The target was a polymerase beta nucleotidyltransferase domain-containing protein from Candidatus Pacearchaeota, possibly represented here by a single domain.

Target sequence: MIRNRINTQFRIETKFEDIGKIAEEIAKIKSVKAVYLFGSCTTGKSHHFSDIDICVIGDLNEKDKYRALSPLSDNLDIVFFELLPIYIKIRVFTEGKPIIMKDLEAINRLKLRTLSEYLDFKPALNKFCMETLKCTIE

Starting minibinder sequence: NEFARILEKVQRNVKNGRLEATDLLFLIIMLQDFPGKDEDAKKLIKAVKEVFKQRKKYFPDDDEDFTEKQEEFIEELKEE

A model of the two together, with the target as the first chain:
Amino acid sequence: MIRNRINTQFRIETKFEDIGKIAEEIAKIKSVKAVYLFGSCTTGKSHHFSDIDICVIGDLNEKDKYRALSPLSDNLDIVFFELLPIYIKIRVFTEGKPIIMKDLEAINRLKLRTLSEYLDFKPALNKFCMETLKCTIE
Amino acid sequence: NEFARILEKVQRNVKNGRLEATDLLFLIIMLQDFPGKDEDAKKLIKAVKEVFKQRKKYFPDDDEDFTEKQEEFIEELKEE
């Protein structure tokens, strides 16, 4: 019984060597502009922790999103860049690796927009703290 | 021009003490792959790298909680 447990406890897990093929299938969706690989213990804190995250970048409608999710597994999560919080969007570009790049110019423009949004977020938070301190001192 | 707009936001945030060392590192990482022909990108990246090299001076109270991947990138920057 225990010997078969190792052989019969087949997990539905994505192998790292298959990531390239999965990304290529996702990239067949015309609205996909790029596919990034990221994720590790350092990026996730959930109880159901993925070892591998694939970030799909593009203007996908709901039908295309459904198609892109077909390769989900216990250790593979697929996320859509447009739906991520700004801090996670930054991490996709700074910690991730592009495994499929269909439109480099569009991605470079997206990087600039993402940086601009991030910098806007930072001033708003600091302004709130500074106004509170100013009132306390005066 | 988006690069000029980003530079203005960076300068404002530095002047107001709203940036951390990791924010400068994000800028370097995200902008380093832009084409070498864009003079505004070159100026921005060069300026940000110079501030980052002197980060202890500009951000003396920053704990610099860099990840292992970020530390590896910082070592690469020292070699240029």
């Amino acid at each position: 019984m225990i010997r078969n447990r190792i052989n019969t406890q087949f997990r539905i897990e994505t192998k790292f060597e298959d990531i390239g093929k999965i990304a290529e299938e996702i990239a067949k969706i015309k609205s996909v502009k790029a596919v990034y690989l990221f994720g590790s213990c350092t990026t996730g804190k959930s109880h159901h922790f993925s070892d591998i995250d694939i970030c799909v970048i593009g203007d996908l409608n709901e039908k295309d999103k459904y198609r892109a999710l077909s390769p989900l597994s216990d250790n593979l999560d697929i996320v859509f860049f447009e739906l991520l919080p700004i801090y996670i969007k930054i991490r996709v570009f700074t910690e991730g690796k592009p495994i499929i790049m269909k439109d480099l110019e569009a991605i470079n423009r997206l990087k600039l927009r993402t940086l601009s949004e991030y910098l806007d977020f930072k001033p708003a938070l600091n302004k709130f703290c500074m106004e509170t301190l100013k009132c306390t001192i005066e | 021009n988006e690069f000029a707009r980003i530079l203005e936001k960076v300068q404002r945030n530095v002047k107001n003490g709203r940036l951390e060392a990791t924010d400068l590192l994000f800028l370097i990482i995200m902008l380093q792959d832009f084409p070498g022909k864009d003079e505004d990108a070159k100026k921005l990246i060069k300026a940000v790298k110079e501030v980052f090299k002197q980060r202890k001076k500009y951000f003396p109270d920053d704990d610099e909680d860099f990840t292992e991947k970020q530390e590896e990138f910082i070592e690469e920057l020292k070699e240029e």

All structures and binding outcomes below were predicted by computation, and none was confirmed by measurement.

## Trial 1: positions 3 and 34

Carrying Phe3→Tyr and Phe34→Leu, the binder was predicted to bind more weakly than its parent, the best design so far and here the starting one. In the binder's first helix, Tyr3 lay against target Leu112, as the phenylalanine had. In the loop after the second helix, Leu34 kept the old contacts with target Asn108, Lys111 and Leu112. The pose shifted, adding a contact from binder Val10 to target Leu119 and a salt bridge from binder Asp33 to target Lys111. These contacts did not explain the decline, and both changes were dropped.

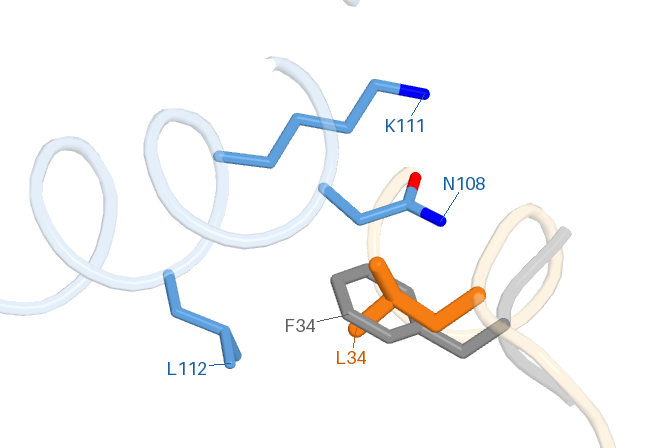
Phe34→Leu beside target Asn108, Lys111 and Leu112, with the old side chain in gray, the new one in orange and the target's residues in blue. Dashes in these pictures mark polar contacts in a single prediction; the text follows the consensus of the predictions, so the two can differ.

## Trial 2: positions 16 and 31

Were Asn16→Trp and Leu31→Arg adopted, the target would be held far more weakly than by the parent, according to the prediction. No reliable pose emerged. Binder Asn16, in the first helix, had made no lasting contact, whereas Leu31, in the second, had rested on target Leu115. Putting a charge against that leucine was a plausible cause, although the bulky tryptophan could have contributed. The parent was kept.

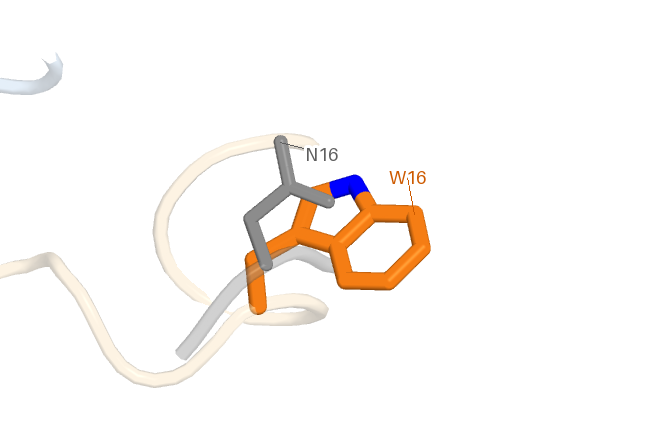
Asn16→Trp, with no target residue near enough to be drawn.

## Trial 3: positions 27 and 31

Against the target, the variant with Leu27→Met and Leu31→Tyr was predicted to perform far worse than the parent, and it could not be placed with confidence. Both original leucines had met target Leu115 from the binder's second helix. Methionine is longer and more flexible than leucine, and tyrosine is larger and has a polar tip, so the pair may have fitted that nonpolar patch poorly. Neither was retained.

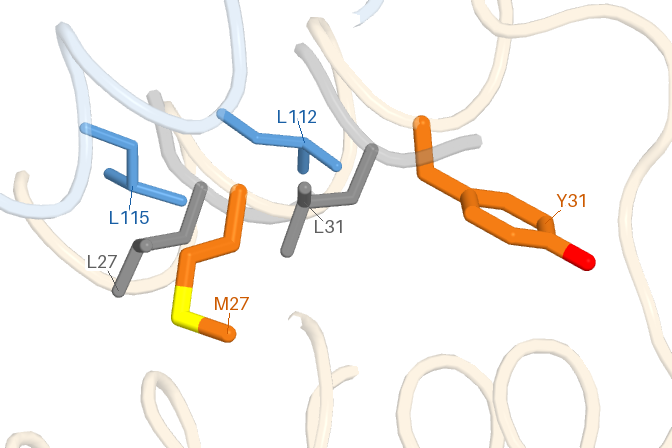
Leu31→Tyr and Leu27→Met near target Leu112 and Leu115.

## Trial 4: positions 13 and 23

Following Asn13→Asp and Asp23→Ile, modelled binding was greatly reduced, leaving no trustworthy pose. Binder Asn13, in the first helix, had formed a hydrogen bond to the backbone of target Leu119. Binder Asp23, in the second, had made a hydrogen bond to target Tyr118 and a salt bridge to target Lys122. Aspartate lacks asparagine's hydrogen-bond donor, and isoleucine's side chain can make neither polar interaction, so either change could have been costly. Both were discarded.

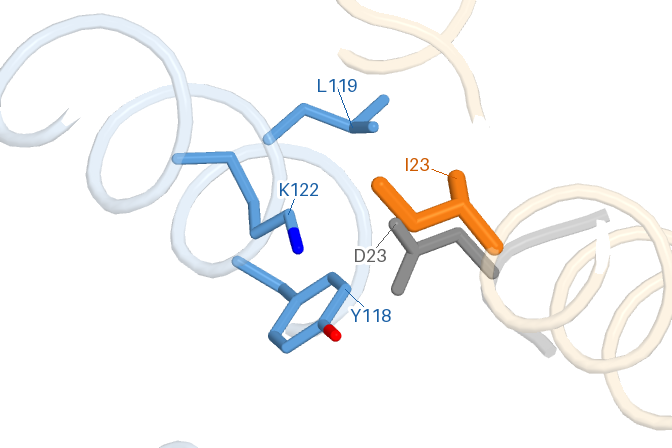
Asp23→Ile with target Tyr118, Leu119 and Lys122, the variant overlaid on the parent's pose.

## Trial 5: positions 30 and 34

I'd call Met30→Val with Phe34→Val a predicted loser for binding the target. From the binder's second helix, Met30 had reached across target Ile90, Phe93, Thr94, Lys111 and Leu115. In the shifted pose, the shorter valine reached only Lys111 and Leu115, while Val34 kept the phenylalanine's partners. The lost reach at position 30 seemed the likelier cost, and new contacts from binder Leu27 and Asp33 did not make up for the changes. The parent stayed.

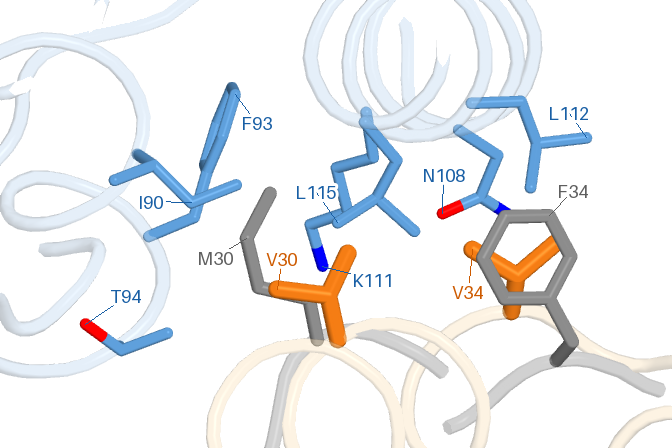
Met30→Val and Phe34→Val among target Ile90, Phe93, Thr94, Asn108, Lys111, Leu112 and Leu115.

## Trial 6: positions 18 and 69

Predicted affinity following Arg18→Thr and Lys69→Glu turned out about the same as the parent's. In the loop between the binder's first two helices, Arg18 had leaned on target Pro123; Thr18 instead made a backbone hydrogen bond with target Lys122. Position 69, in the fourth helix, only grazed the target with either charge. The pose moved, and binder Arg12 gained a salt bridge to target Asp120. Gains and losses may have balanced, and the changes were not carried forward.

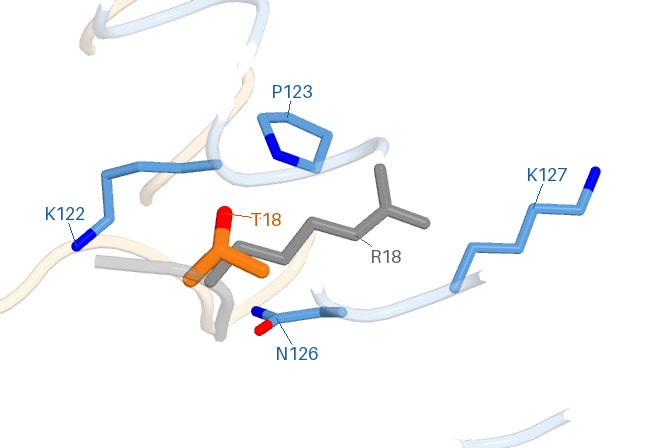
Arg18→Thr near target Lys122, Pro123, Asn126 and Lys127.

## Trial 7: positions 2 and 26

With Glu2→Leu and Phe26→Gln, the binder's computed binding was impaired relative to the parent. Leu2, at the start of the first helix, touched target Leu112 just as the glutamate had. In the second helix, Phe26 had covered target Ile90, Thr94 and Tyr118, but after a shift in pose Gln26 retained only Thr94. A polar amide was probably a poor substitute for a ring on this largely hydrophobic surface. The pair was set aside.

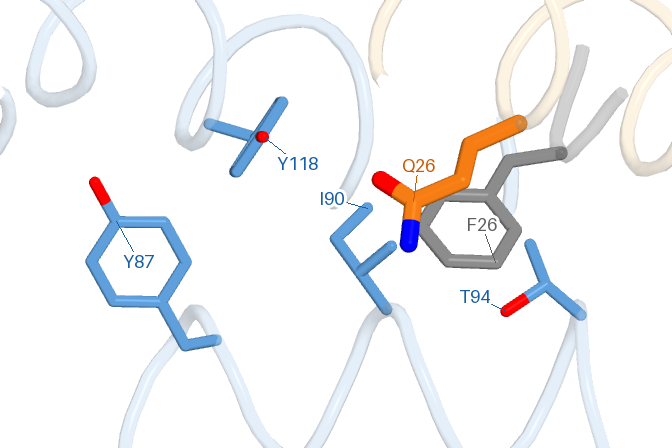
Phe26→Gln with target Tyr87, Ile90, Thr94 and Tyr118.

## Trial 8: positions 26 and 27

If Phe26→Arg and Leu27→Gln were adopted, the expected hold on the target would be much weaker than the parent's. The variant had no dependable pose. These neighbors in the binder's second helix had together covered target Ile90, Thr94, Leu115 and Tyr118. Burying charged or polar groups there would mean stripping away their water with little in return, a likely reason for the result. Neither change was kept.

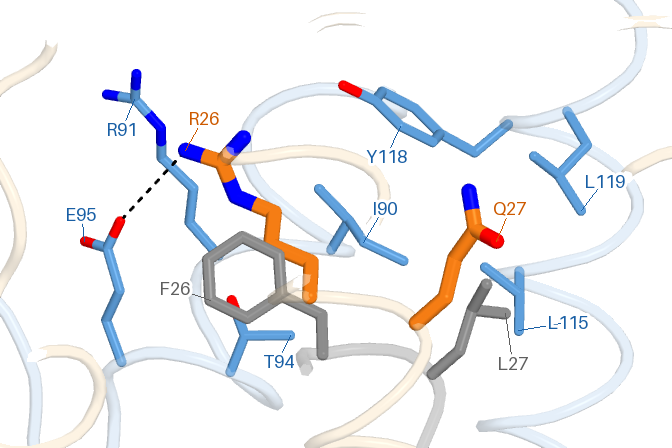
Phe26→Arg and Leu27→Gln facing target Ile90, Arg91, Thr94, Glu95, Leu115, Tyr118 and Leu119.

## Trial 9: positions 9 and 30

The Lys9→Gln and Met30→Trp variant performed far worse than the parent in the prediction, with no convincing placement on the target. Binder Lys9, in the first helix, had made a hydrogen bond to target Ser116 and a salt bridge to target Asp120, and neutral glutamine cannot supply that charge. Tryptophan may also have been too large for the space Met30 had filled between target Phe93 and Leu115. The two effects could not be separated, and the parent remained.

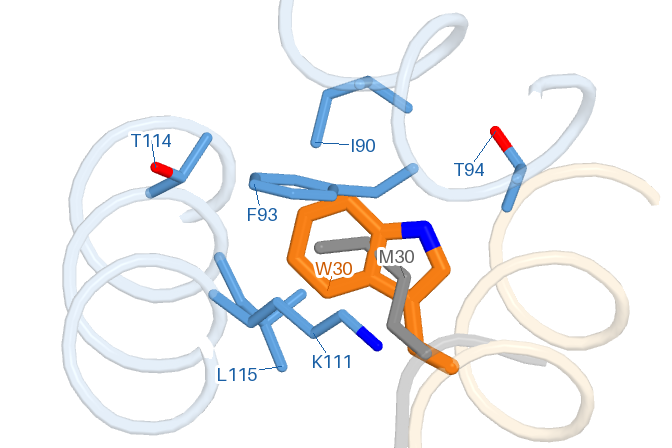
Met30→Trp among target Ile90, Phe93, Thr94, Lys111, Thr114 and Leu115.

## Trial 10: positions 3 and 23

After Phe3→Lys and Asp23→Val, predicted binding fell sharply and the pose became uncertain. Lysine put a charge where binder Phe3 had lain against target Leu112. Valine removed the carboxylate that had engaged target Tyr118 and Lys122. As in trial 4, a nonpolar residue at position 23 accompanied a large loss, though again it did not come alone. Both changes were rejected.

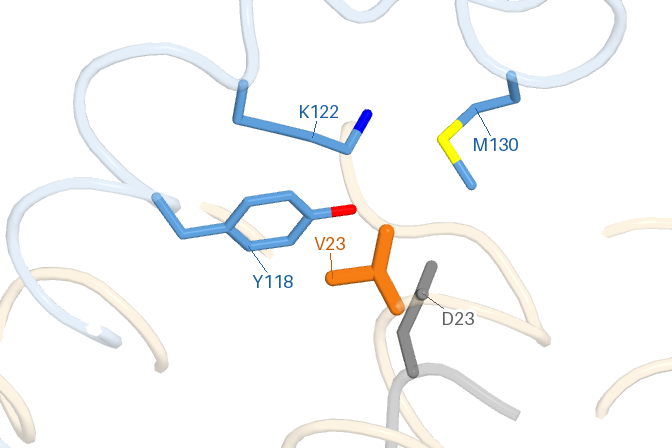
Asp23→Val near target Tyr118, Lys122 and Met130.

## Trial 11: positions 18 and 30

I'd call Arg18→Trp with Met30→Ile a predicted winner for binding the target. Binder Trp18 kept the contact with target Pro123 and extended to Asn126, as might be expected of a broad ring. Ile30 lost target Ile90 but held Phe93, Thr94, Lys111 and Leu115, suggesting a useful size between valine and tryptophan. Elsewhere, binder Val10 met target Leu119, and binder Arg12 and Asp33 formed salt bridges with target Asp120 and Lys111. Neither change could be credited alone, and both passed into the new parent.

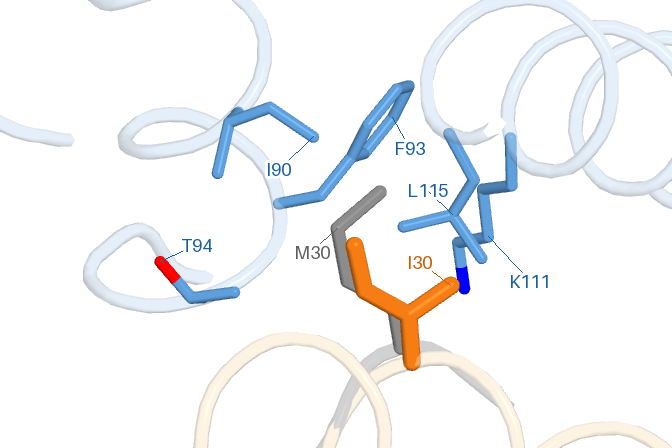
Met30→Ile with target Ile90, Phe93, Thr94, Lys111 and Leu115.

## Trial 12: positions 29 and 34

Computed affinity following Ile29→Pro and Phe34→His turned out far lower than the new parent's, and no credible pose was found. Binder Ile29 had touched target Thr94 from within the second helix. Proline lacks the backbone hydrogen a helix relies on and may have distorted this stretch. Histidine also brought a more polar ring to the site formed by target Asn108, Lys111 and Leu112. Neither change went forward.

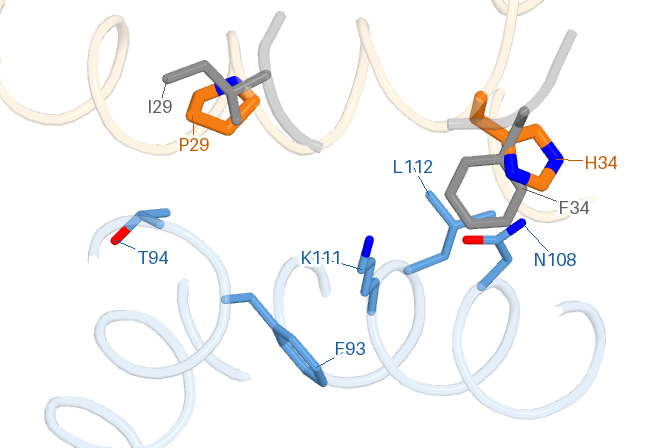
Phe34→His and Ile29→Pro beside target Phe93, Thr94, Asn108, Lys111 and Leu112.

## Trial 13: positions 9 and 33

Carrying Lys9→Asn and Asp33→Tyr, the binder was predicted to be severely impaired relative to the parent. Asn9 still touched target Leu119 and made a hydrogen bond to Asp120, but the salt bridge and the bond to Ser116 were gone. Tyr33, in the second helix, exchanged a salt bridge with target Lys111 for contact with Asn108. As the pose moved, binder Arg12 lost its salt bridge too, and binder Val10 and Leu19 left target Leu119. The new hydrogen bonds apparently could not offset this, so the parent was kept.

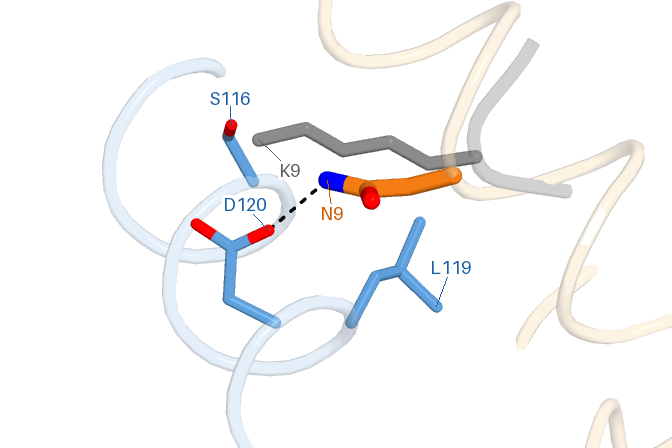
Lys9→Asn with target Ser116, Leu119 and Asp120.

## Trial 14: positions 10 and 27

Were Val10→Asp and Leu27→Ala adopted, the modelled grip on the target would be weaker than the parent's. Binder Val10, in the first helix, had rested on target Leu119, whereas Asp10 found no stable partner. Ala27 kept target Leu115 but no longer reached Leu119. In the altered pose, binder Glu2 and Ile6 left target Leu112, and binder Lys9 lost its bond to target Ser116. A charge beside Leu119 may have displaced the first helix. Despite new salt bridges from binder Asp38 and Asp40 to target Arg109, the variant was dropped.

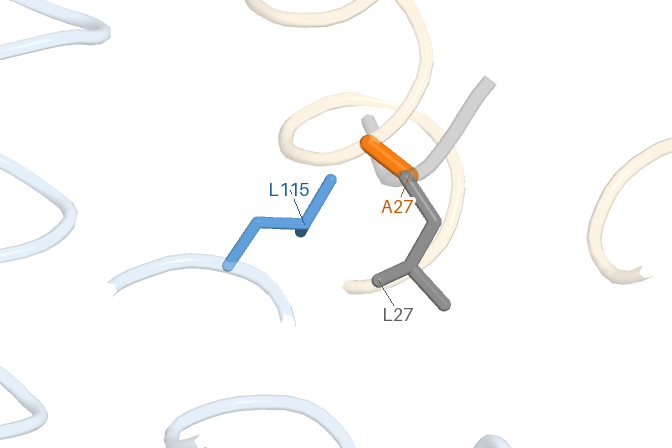
Leu27→Ala beside target Leu115, with the parent overlaid on the new pose.

## Trial 15: positions 2 and 26

Against the target, the Glu2→Met and Phe26→Met variant was predicted to perform on par with the parent. Met2 kept the contact with target Leu112. Met26 covered target Ile90 and Thr94, like the parent's phenylalanine, and also reached Tyr118. Set beside the glutamine and arginine variants, this suggested that position 26 needed nonpolar bulk more than an aromatic ring. With no clear gain, the parent stayed.

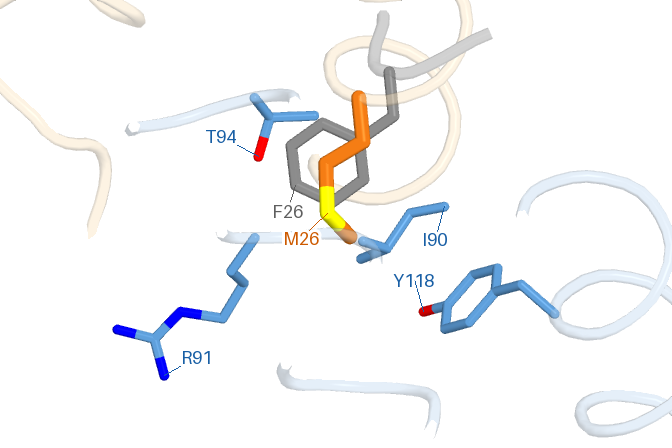
Phe26→Met with target Ile90, Arg91, Thr94 and Tyr118.

## Trial 16: positions 34 and 65

Following Phe34→Val and Asp65→His, predicted binding was enhanced over the parent. Val34 met the same target residues as phenylalanine: Asn108, Lys111 and Leu112. Binder position 65, in a loop, had no persistent contact before or after, and binder Trp18 lost its touch on target Asn126. The contacts therefore offered no explanation for the gain. Valine was evidently acceptable at position 34, which pointed further toward Val30 as the difficulty in trial 5. Both changes entered the parent.

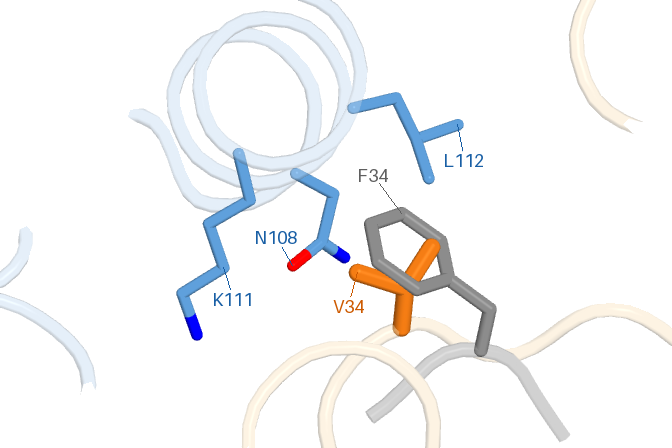
Phe34→Val beside target Asn108, Lys111 and Leu112.

## Trial 17: positions 18 and 19

I'd call Trp18→Met with Leu19→Met neutral for predicted binding. In the binder's loop, Met18 preserved the contact with target Pro123. Leu19 had lain against target Leu119 and Lys122, but Met19 only brushed Leu119, while binder Lys69 picked up a contact with target Glu95. The loop seemed tolerant of different nonpolar side chains, and the parent was left as it was.

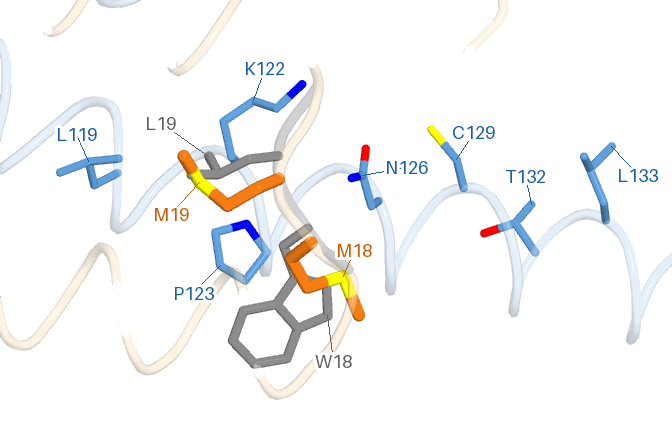
Trp18→Met and Leu19→Met near target Leu119, Lys122, Pro123 and Asn126.

## Trial 18: positions 2 and 27

Predicted affinity following Glu2→Met and Leu27→Ala turned out higher than the parent's. Met2 stayed on target Leu112 and Ala27 on target Leu115, but the pose shifted. Binder Asn13 now touched target Pro123, binder Trp18 regained target Asn126, and binder Phe26 reached target Arg91. The small alanine may have let the helices settle differently, while methionine offered a nonpolar partner for Leu112. Each change had appeared earlier in another pairing without a gain, so neither could claim the credit, though Asp10 now looked the likelier problem in trial 14. This variant became the parent.

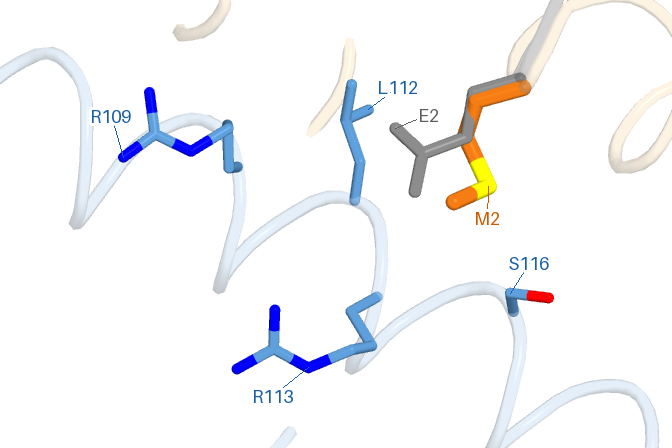
Glu2→Met with target Arg109, Leu112, Arg113 and Ser116.

## Trial 19: positions 3 and 22

With Phe3→Val and Thr22→Val, the binder's computed binding was much poorer than the parent's. Val3 scarcely reached target Leu112, on which the phenylalanine had rested. Binder position 22, in the second helix, made no regular contact in either form. The pose changed, and although binder Ile6 gained target Ser116, binder Arg12 and Trp18 lost target Asp120 and Asn126, respectively. Shrinking position 3 probably loosened the first helix, though an indirect effect of Val22 remained possible. Neither change was kept.

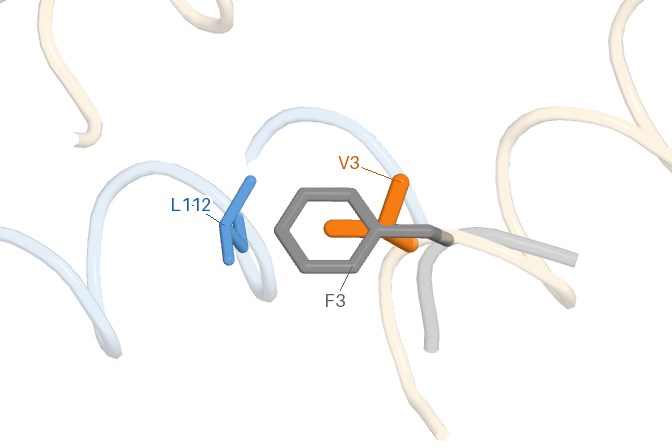
Phe3→Val beside target Leu112.

## The final design

The best design came from trial 18 and was predicted to bind far better than the starting one, with a confidently modelled interface. It carried Glu2→Met, Arg18→Trp, Leu27→Ala, Met30→Ile, Phe34→Val and Asp65→His.

Final sequence: NMFARILEKVQRNVKNGWLEATDLLFAIIILQDVPGKDEDAKKLIKAVKEVFKQRKKYFPDDDEHFTEKQEEFIEELKEE

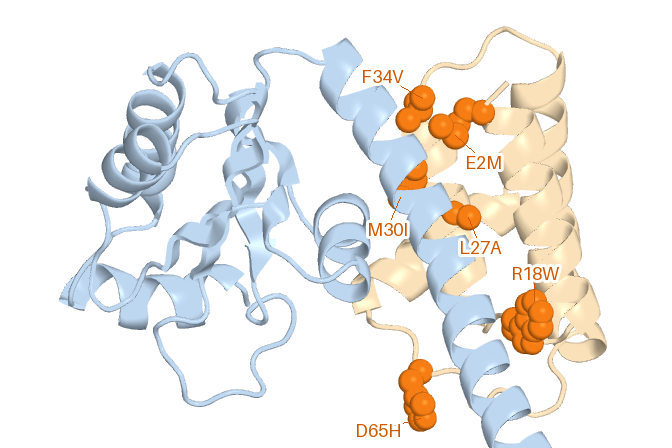
The whole final complex, with the target in pale blue, the binder in pale orange and the side chains that differ from the start as orange spheres.

Because changes came in pairs, the preferences of single positions remained inferences. The predictions favored a nonpolar face on the binder's first two helices, laid across the target's helical surface. Binder Met2, Phe3, Ile6 and Val34 gathered around target Leu112, and binder Val10 covered target Leu119. Target Leu115 was met by binder Ile6, Leu31 and the small Ala27. Position 26 suited a large nonpolar residue, phenylalanine or methionine, over target Ile90, Thr94 and Tyr118. Position 30 suited a medium one, such as isoleucine, reaching target Phe93. In the loop, tryptophan or methionine at position 18 served against target Pro123.

Around that core, the predictions favored matched polar partners: binder Lys9 and Arg12 for target Asp120, binder Asp23 for target Tyr118 and Lys122, binder Asp33 for target Lys111, and binder Asn13 for the backbone of target Leu119. They disfavored variants that removed those partners, put charged or polar groups at positions 3, 10, 26 or 31, shrank position 3, placed valine or tryptophan at position 30, or introduced proline into the second helix.